# Tuning a nanobody against a trafficking protein particle complex subunit

The target, a eukaryotic trafficking protein particle complex subunit: MSLIGQGSNYYFVIVGKSDNPIFELEYTTKSTEKSSENRNLSQFIAHSSLDLIDESSFSANNSNMYLKVIDKFNEYYVTAFVCASSTVKFLLLHDANKIEDASLRAFFTDIYEIYCKFTLNTFYELHTPIRSSVFEKKALALAKKYLP

The starting binder, a 126-residue nanobody (VHH): QVQLVESGGGLVQAGGSLRLSCAASGRTSSIYSVGWFRQAQGKEREFVATINLKFGRTYYTNSVKGRFTISRDDATNTVYLQMNSLKPEDTAIYYCAATSRDDDSDDSTRTYKIYWGQGTQVTVSS

Here is the predicted structure of the unmutated complex.
Amino acid sequence: MSLIGQGSNYYFVIVGKSDNPIFELEYTTKSTEKSSENRNLSQFIAHSSLDLIDESSFSANNSNMYLKVIDKFNEYYVTAFVCASSTVKFLLLHDANKIEDASLRAFFTDIYEIYCKFTLNTFYELHTPIRSSVFEKKALALAKKYLP
Amino acid sequence: QVQLVESGGGLVQAGGSLRLSCAASGRTSSIYSVGWFRQAQGKEREFVATINLKFGRTYYTNSVKGRFTISRDDATNTVYLQMNSLKPEDTAIYYCAATSRDDDSDDSTRTYKIYWGQGTQVTVSS
């Protein structure tokens, strides 16, 4: 039995225009002890993928924000979603390749929607950290809904 | 395969400077990015900085931004971490890591492996 095939660990990050993390979420479907070391490796992987995202998204003649799985580092897959302005990037690092594309697409689509609604707050400064427990609870609920 | 060897660690007084080196050997042409991590006694290894070797993009963790600079020398396959304005809390074992393209990739997904060096000790005294 392979636990890797079930997608047990997720790291989600929204990255702003200065490559700064705006929002981070760790989500685990199983009780595994890989919290802080996985977070630091995930940051290295995510930042390594940013140039690859820019290279990939700009070479295609399409307007699709969902970029699918773009990279694999050791046991970790990177799935990306880039807004039309290309200044905010949404990355999901996951250790399972068996997540259906439809579920990944739905996750990013719904996350993007709550992000857009959150940015309509006149007191929120774009590209700064999101410090909202409501946003975090909504993001976690979406992860539970779509990420097995 | 890729091998990484760190050097340049040592003892330095607060406010001082050190330059760490990460020398790569083996399949160095397949290296895509290099990162520095550090691990203080009793703490988890933490990310410090990274550089993309193709495009030159760099990232720094907030605690070192403005004080540390990551750079590269393609002629010697070496990545440097220039550490200025050092503080006692910068004391740690510093490790470099590299992402390297996996040659057996026959699918559309870009595949990389991550390699680690052995570490070099940096001690900052007050």

The site centers on a target helix bearing F44, H47, S48, D51 and L52, with a strand carrying D71, K72 and F73 alongside. The nanobody's CDR1 and framework lie against the helix, its CDR2 meets the acidic target residues D19, D51, D54 and E55, and its CDR3 runs along the strand.

Every structure and binding effect described here is inferred by computation, not observed in an experiment. Numbering is sequential along each chain, without an antibody numbering scheme. Substitutions are always in the binder, and each is made on the working design, the best one so far.

## CDR1 and CDR2 along the helix

The first design carries V34S, at a CDR1 valine that only grazes target F44. Its predicted affinity comes out behind that of the working design, here the starting sequence. Serine grazes F44 too, while binder N52 loses its hydrogen bond to target D51. The valine may help support the loop, a job a small polar residue would do less well.

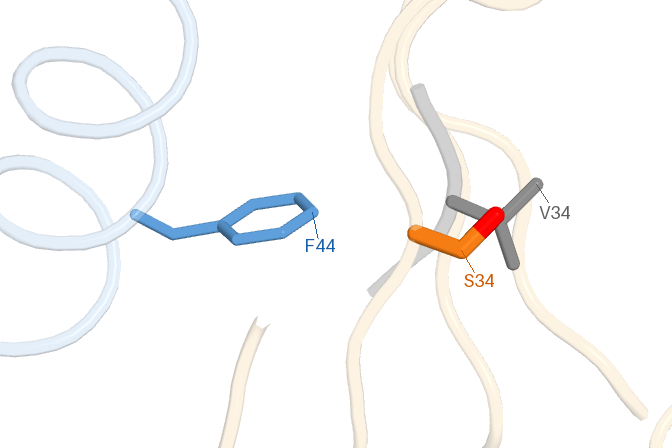
V34S beside target F44, with the old side chain in gray, the new one in orange and the target's residues in blue. Here and below, any dashes link polar atoms that lie close in one sampled model; the text goes by what most predictions agree on, which may be fewer bonds.

Next comes R57L + I114R. In CDR2, R57 forms salt bridges with target D19, D51 and D54; in CDR3, I114 rests on target I45, F73 and N74. Modeling suggests that the binder loses much of its affinity, and no reliable bound arrangement emerges. Removing a charge from an acidic patch and adding one to a largely nonpolar patch could each be costly, but their effects cannot be separated.

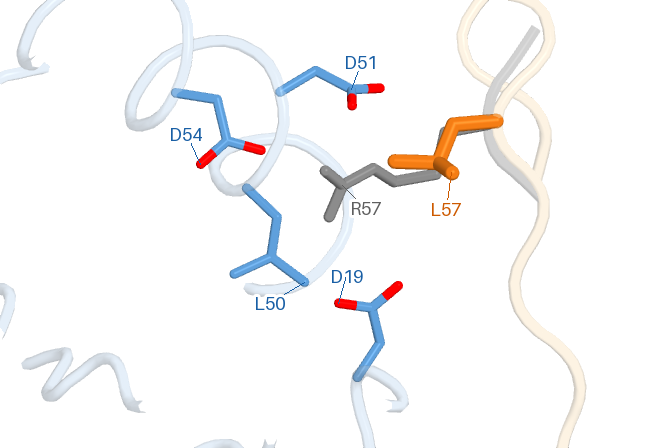
R57L, with the variant laid onto the earlier design's pose, near target D19, L50, D51 and D54.

N52Y replaces a CDR2 asparagine that touches target D51 and hydrogen-bonds to it. We'd expect binding to be much weaker than the working design's. Tyrosine reaches target H47 and S48 and bonds to their backbone, but binder F55 loses contact with target E55. Despite its new contacts, the ring probably takes up room the loop needs to sit against the helix.

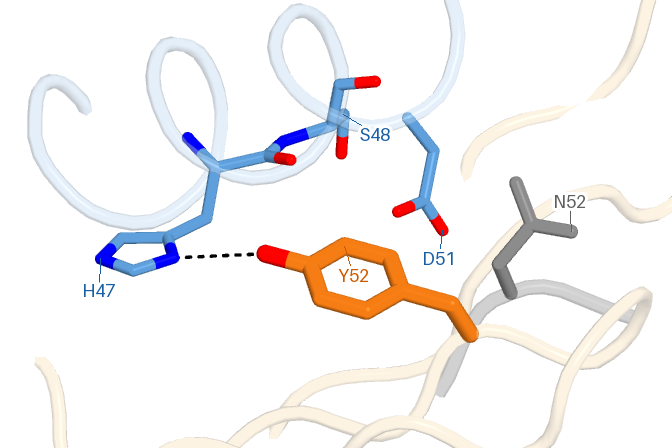
N52Y with target H47, S48 and D51.

G35V adds a branched side chain where a CDR1 glycine lies just within reach of target F44. The predicted result is a large loss of binding, and the complex cannot be modeled with confidence. Valine may crowd F44 or the neighboring binder residues.

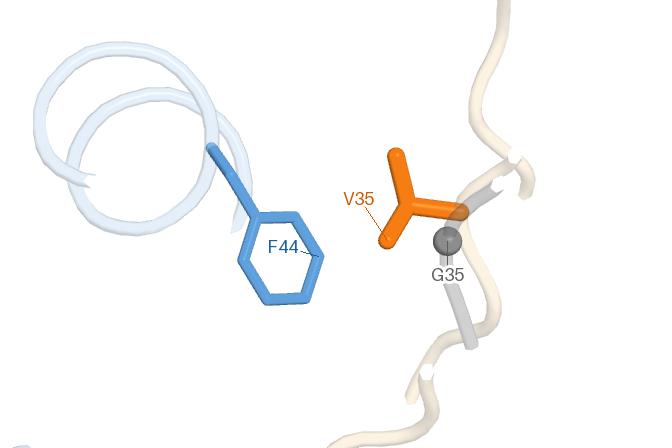
G35V next to target F44.

## CDR3 and the strand beside the helix

K113H changes a CDR3 lysine that makes only glancing contact with target N74. Set against the working design, this variant falls behind in computed affinity. Histidine is equally peripheral, yet CDR2 loosens its hold on target D51 and E55. The local contacts do not explain the result.

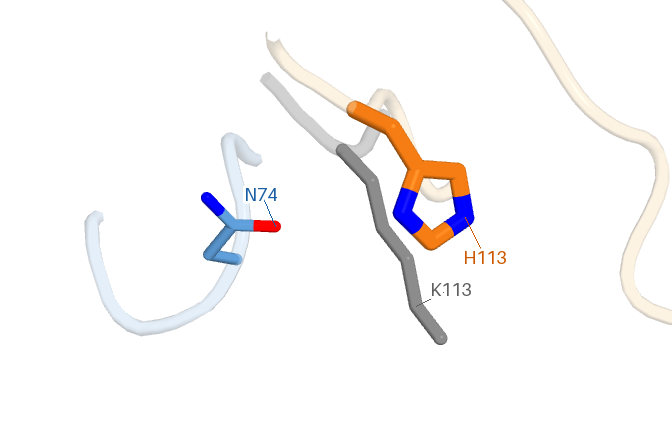
K113H near target N74.

I114M alters the isoleucine that sits against target I45, F73 and N74 and hydrogen-bonds to N74 through the backbone. The modeled binder gives up a great deal of affinity. Methionine keeps F73 but shifts toward target L41 and F44, leaving I45 and the N74 bond behind. Being hydrophobic is apparently not enough: isoleucine's branched shape, which favors an extended backbone, may hold this stretch in place.

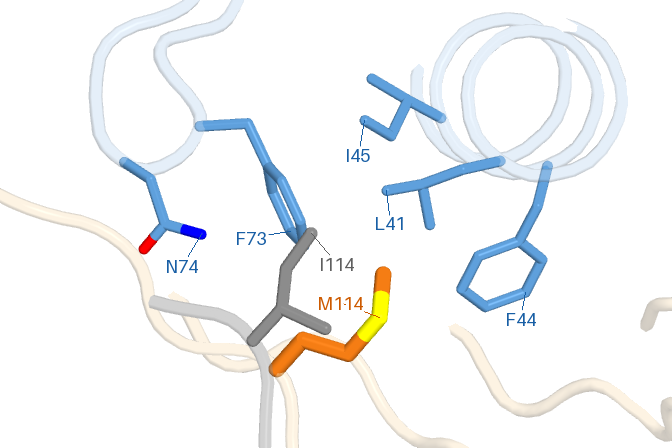
I114M among target L41, F44, I45, F73 and N74.

I114S puts a small polar residue in place of the same isoleucine. Expected binding is far weaker than the working design's, and no dependable model of the complex is found. Serine would leave target I45 and F73 poorly covered, which again suggests a need for isoleucine's nonpolar bulk and shape.

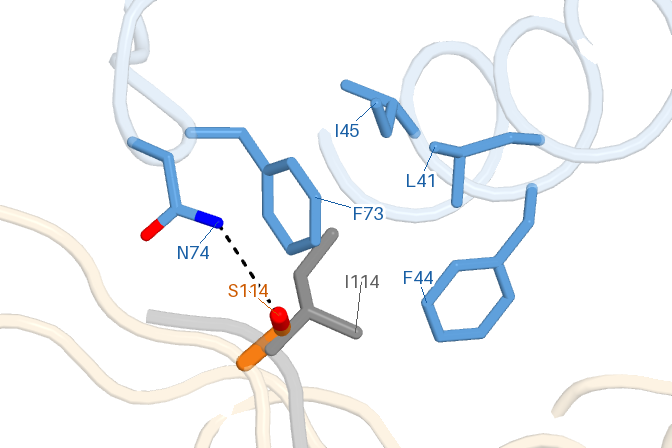
I114S with target L41, F44, I45, F73 and N74.

T99H + R110L changes two CDR3 residues. T99 lies against target F44 and F73, while R110 touches target L52 and pairs backbone to backbone with target K72. The prediction for binding is a steep loss. H99 keeps F44 and hydrogen-bonds to target S48 but leaves F73, and L110 merely brushes K72. Both substitutions weaken CDR3's contact with the strand, so either could be responsible.

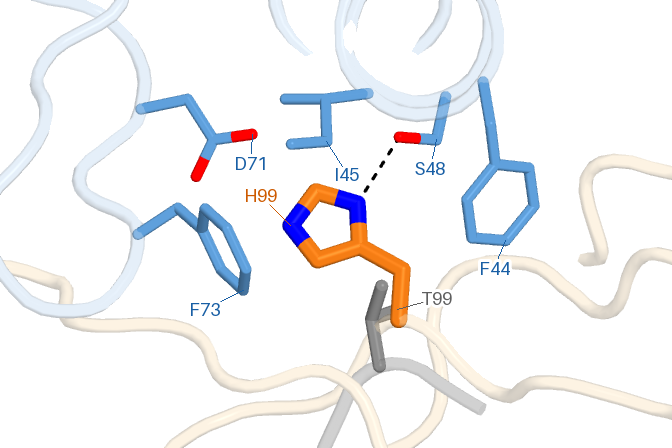
T99H with target F44, I45, S48, D71 and F73.

Y112W enlarges a tyrosine that contacts target L52 and F73 and makes backbone hydrogen bonds with target K72 and N74. Its predicted affinity trails the working design's by a wide margin. Tryptophan keeps L52 and F73 and adds a hydrogen bond to target D71, but the backbone pairing disappears. The larger ring likely pushes CDR3 out of alignment with the strand.

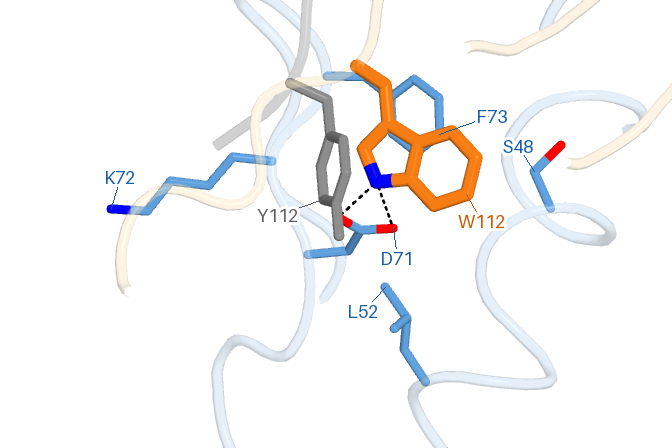
Y112W with target S48, L52, D71, K72 and F73.

R110F changes, on its own, the arginine that meets target L52 and the backbone of K72. Modeling points to a drop in affinity. Phenylalanine scarcely reaches K72, and binder T109 also loses target D71. A long, positively charged side chain probably suits this spot near acidic D71 better than a rigid, neutral ring.

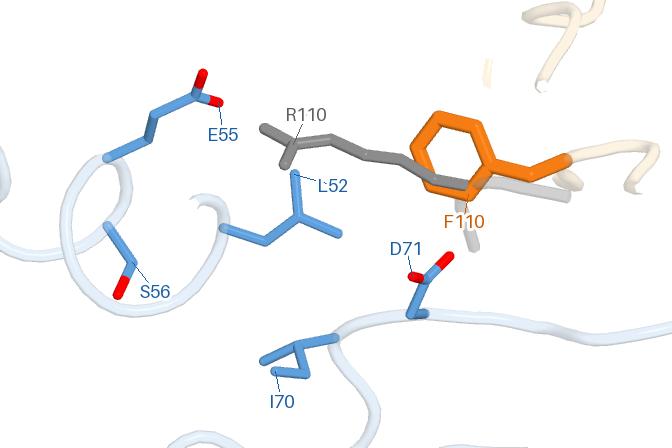
R110F with target L52, E55, S56, I70 and D71.

K54R + T99F alters the CDR2 lysine that forms a salt bridge with target E55, along with the threonine against target F44 and F73. We'd expect much weaker binding than the working design's. R54 preserves the salt bridge. F99 contacts target F44, I45 and S48, while binder Y112 loses target F73 and binder I114 loses target N74. As with histidine, a ring at 99 may crowd CDR3, though neither is tested alone.

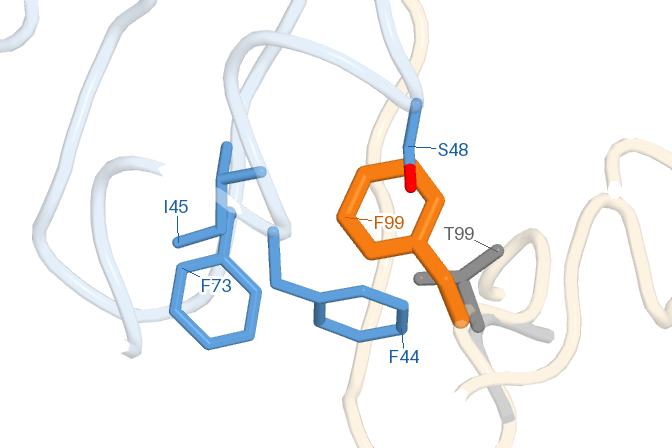
T99F with target F44, I45, S48 and F73.

T109V swaps a hydroxyl for a methyl group on a CDR3 residue that touches target D71. The computed verdict on binding is a gain. Valine keeps D71 and extends to target V69 and I70, and binder D107 forms a salt bridge with target K72. With nearly the same shape as threonine, valine plausibly offers these nonpolar strand residues a better partner without disturbing the backbone. This variant becomes the working design.

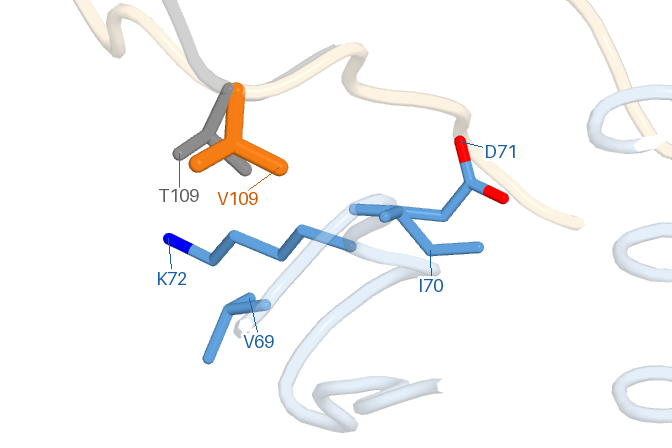
T109V with target V69, I70, D71 and K72.

Y59Q + R110M follows. Y59 in CDR2 lies on target P21 and H47, and R110 now has a salt bridge with target D71 in addition to its contacts with L52 and K72. In predicted affinity, the pair lands far behind the working design. Q59 keeps only H47, and M110 keeps only the backbone bond to K72. The missing ring and the missing charge may both contribute.

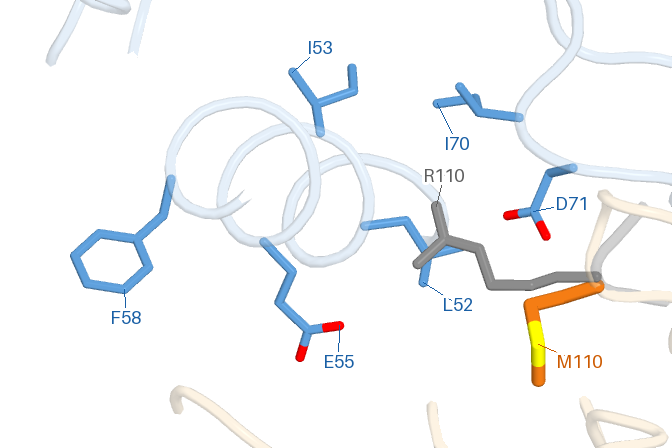
R110M with target L52, I53, E55, F58, I70 and D71.

## CDR2 and the acidic patch

N52G removes the side chain that hydrogen-bonds to target D51. Modeling suggests that the binder gains affinity. Glycine itself hardly touches D51, but the backbone of binder F55 now bonds to it, and binder S33 settles against target S48. The D107 salt bridge is lost. Extra room or flexibility seems to let the CDR2 backbone engage D51, consistent with tyrosine's poor showing here. N52G joins T109V in the working design.

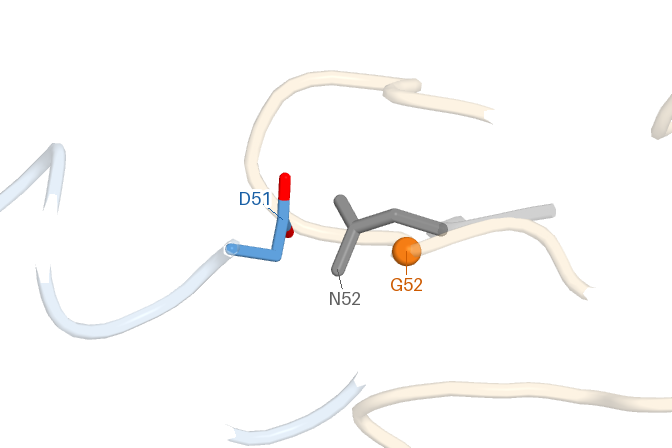
N52G beside target D51.

G52A + Y59I adds a methyl group to that glycine, at the fringe of target D51, and replaces the tyrosine on target P21 and H47. Binding is expected to be far weaker than the working design's. A52 presses on D51, the backbone bond from binder F55 disappears, and I59 loses P21. Even alanine may be too much at 52, but the loss of the ring at 59 could also account for the result.

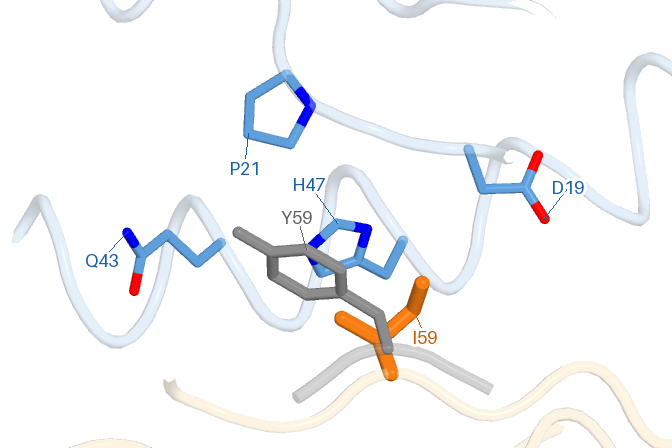
Y59I with target D19, P21, Q43 and H47.

R57H + R110S replaces two arginines. R57 has salt bridges with target D19 and D54, and R110 has one with target D71 as well as its backbone bond to K72. The predicted effect is a major loss of binding. Histidine, usually uncharged, offers D19 and D54 only hydrogen bonds. S110 barely reaches K72, and binder Y112 and I114 lose their bonds to target N74. Giving up positive charge against an acidic surface is a likely cause, with each site's share unknown.

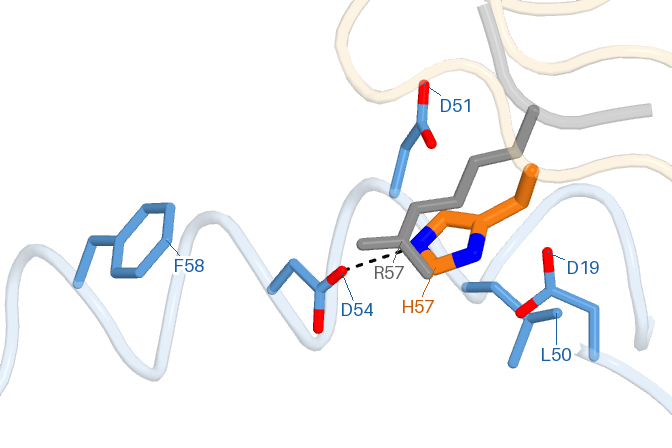
R57H with target D19, L50, D51, D54 and F58.

K54L + F55Y changes adjacent CDR2 residues whose backbones bond to target D51. K54 also forms a salt bridge with target E55, and F55 lies across target D51, D54 and E55. Computed affinity comes out about even with the working design's. Both backbone bonds survive, L54 finds target L52, and Y55 keeps only D51. The E55 salt bridge may be dispensable, or other changes may offset its loss. Neither substitution is carried forward.

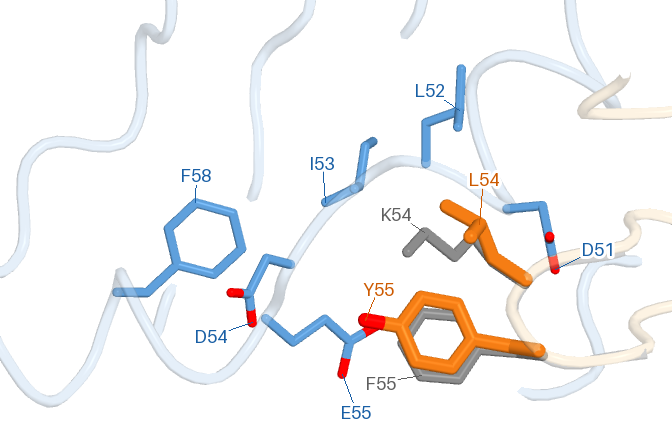
K54L + F55Y with target D51, L52, I53, D54, E55 and F58.

F55R + D103E replaces the phenylalanine over target D51, D54 and E55, together with a CDR3 aspartate that has no lasting contact with the target. Modeling indicates that the binder picks up affinity. R55 keeps the backbone bond to D51, adds a salt bridge with D54 and hydrogen-bonds to the backbone of target D51 and L52. E103 stays clear of the target. Arginine's match to the acidic patch is the likelier explanation, although no design isolates it. Both substitutions are kept.

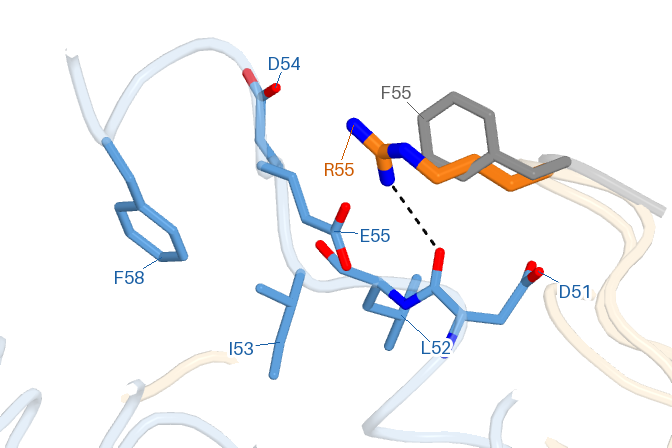
F55R with target D51, L52, I53, D54, E55 and F58.

## The interface as a whole

The best design overall is N52G + F55R + D103E + T109V. It is predicted to bind far better than the starting nanobody, and its interface is modeled with confidence.

Its sequence: QVQLVESGGGLVQAGGSLRLSCAASGRTSSIYSVGWFRQAQGKEREFVATIGLKRGRTYYTNSVKGRFTISRDDATNTVYLQMNSLKPEDTAIYYCAATSRDEDSDDSVRTYKIYWGQGTQVTVSS

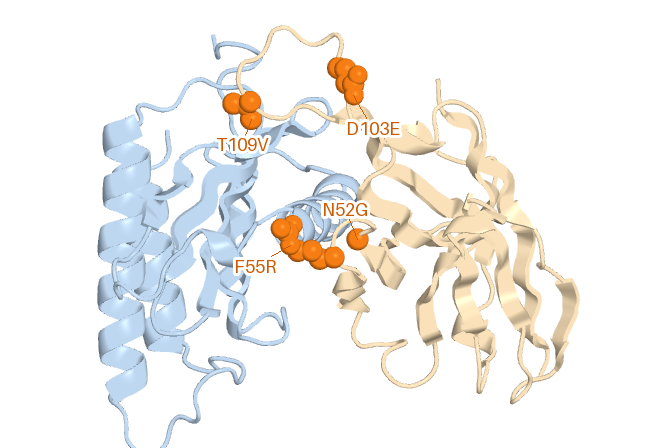
The whole final complex, with the target in pale blue, the binder in pale orange and side chains that differ from the start as orange spheres.

At the acidic patch, the predictions favor a CDR2 whose backbone can close around target D51. Glycine at binder position 52 appears to allow this, and the backbone of residues 53 to 57 supplies the hydrogen bonds. Arginines at 55 and 57 complement the surrounding negative charge, although their support comes from paired substitutions and R57 also sits near the like-charged target K89.

Along the strand, the predictions favor a CDR3 that preserves its backbone bonds to target K72 and N74. That means valine at binder position 109 against target V69, arginine at 110 beside target D71, tyrosine at 112 on target L52 and F73, and isoleucine at 114 on target I45 and F73. On the helix, binder F37 and F47, never varied here, cover target F44 together with the compact T99, while binder Y59 rests on target P21 and H47.

The predictions argue against bulk at binder positions 35, 52, 112 and probably 99, against serine at 34 or histidine at 113, and against replacing I114 or the arginines at 57 and 110. New side-chain contacts, in these models, tend not to make up for lost backbone bonds to the target.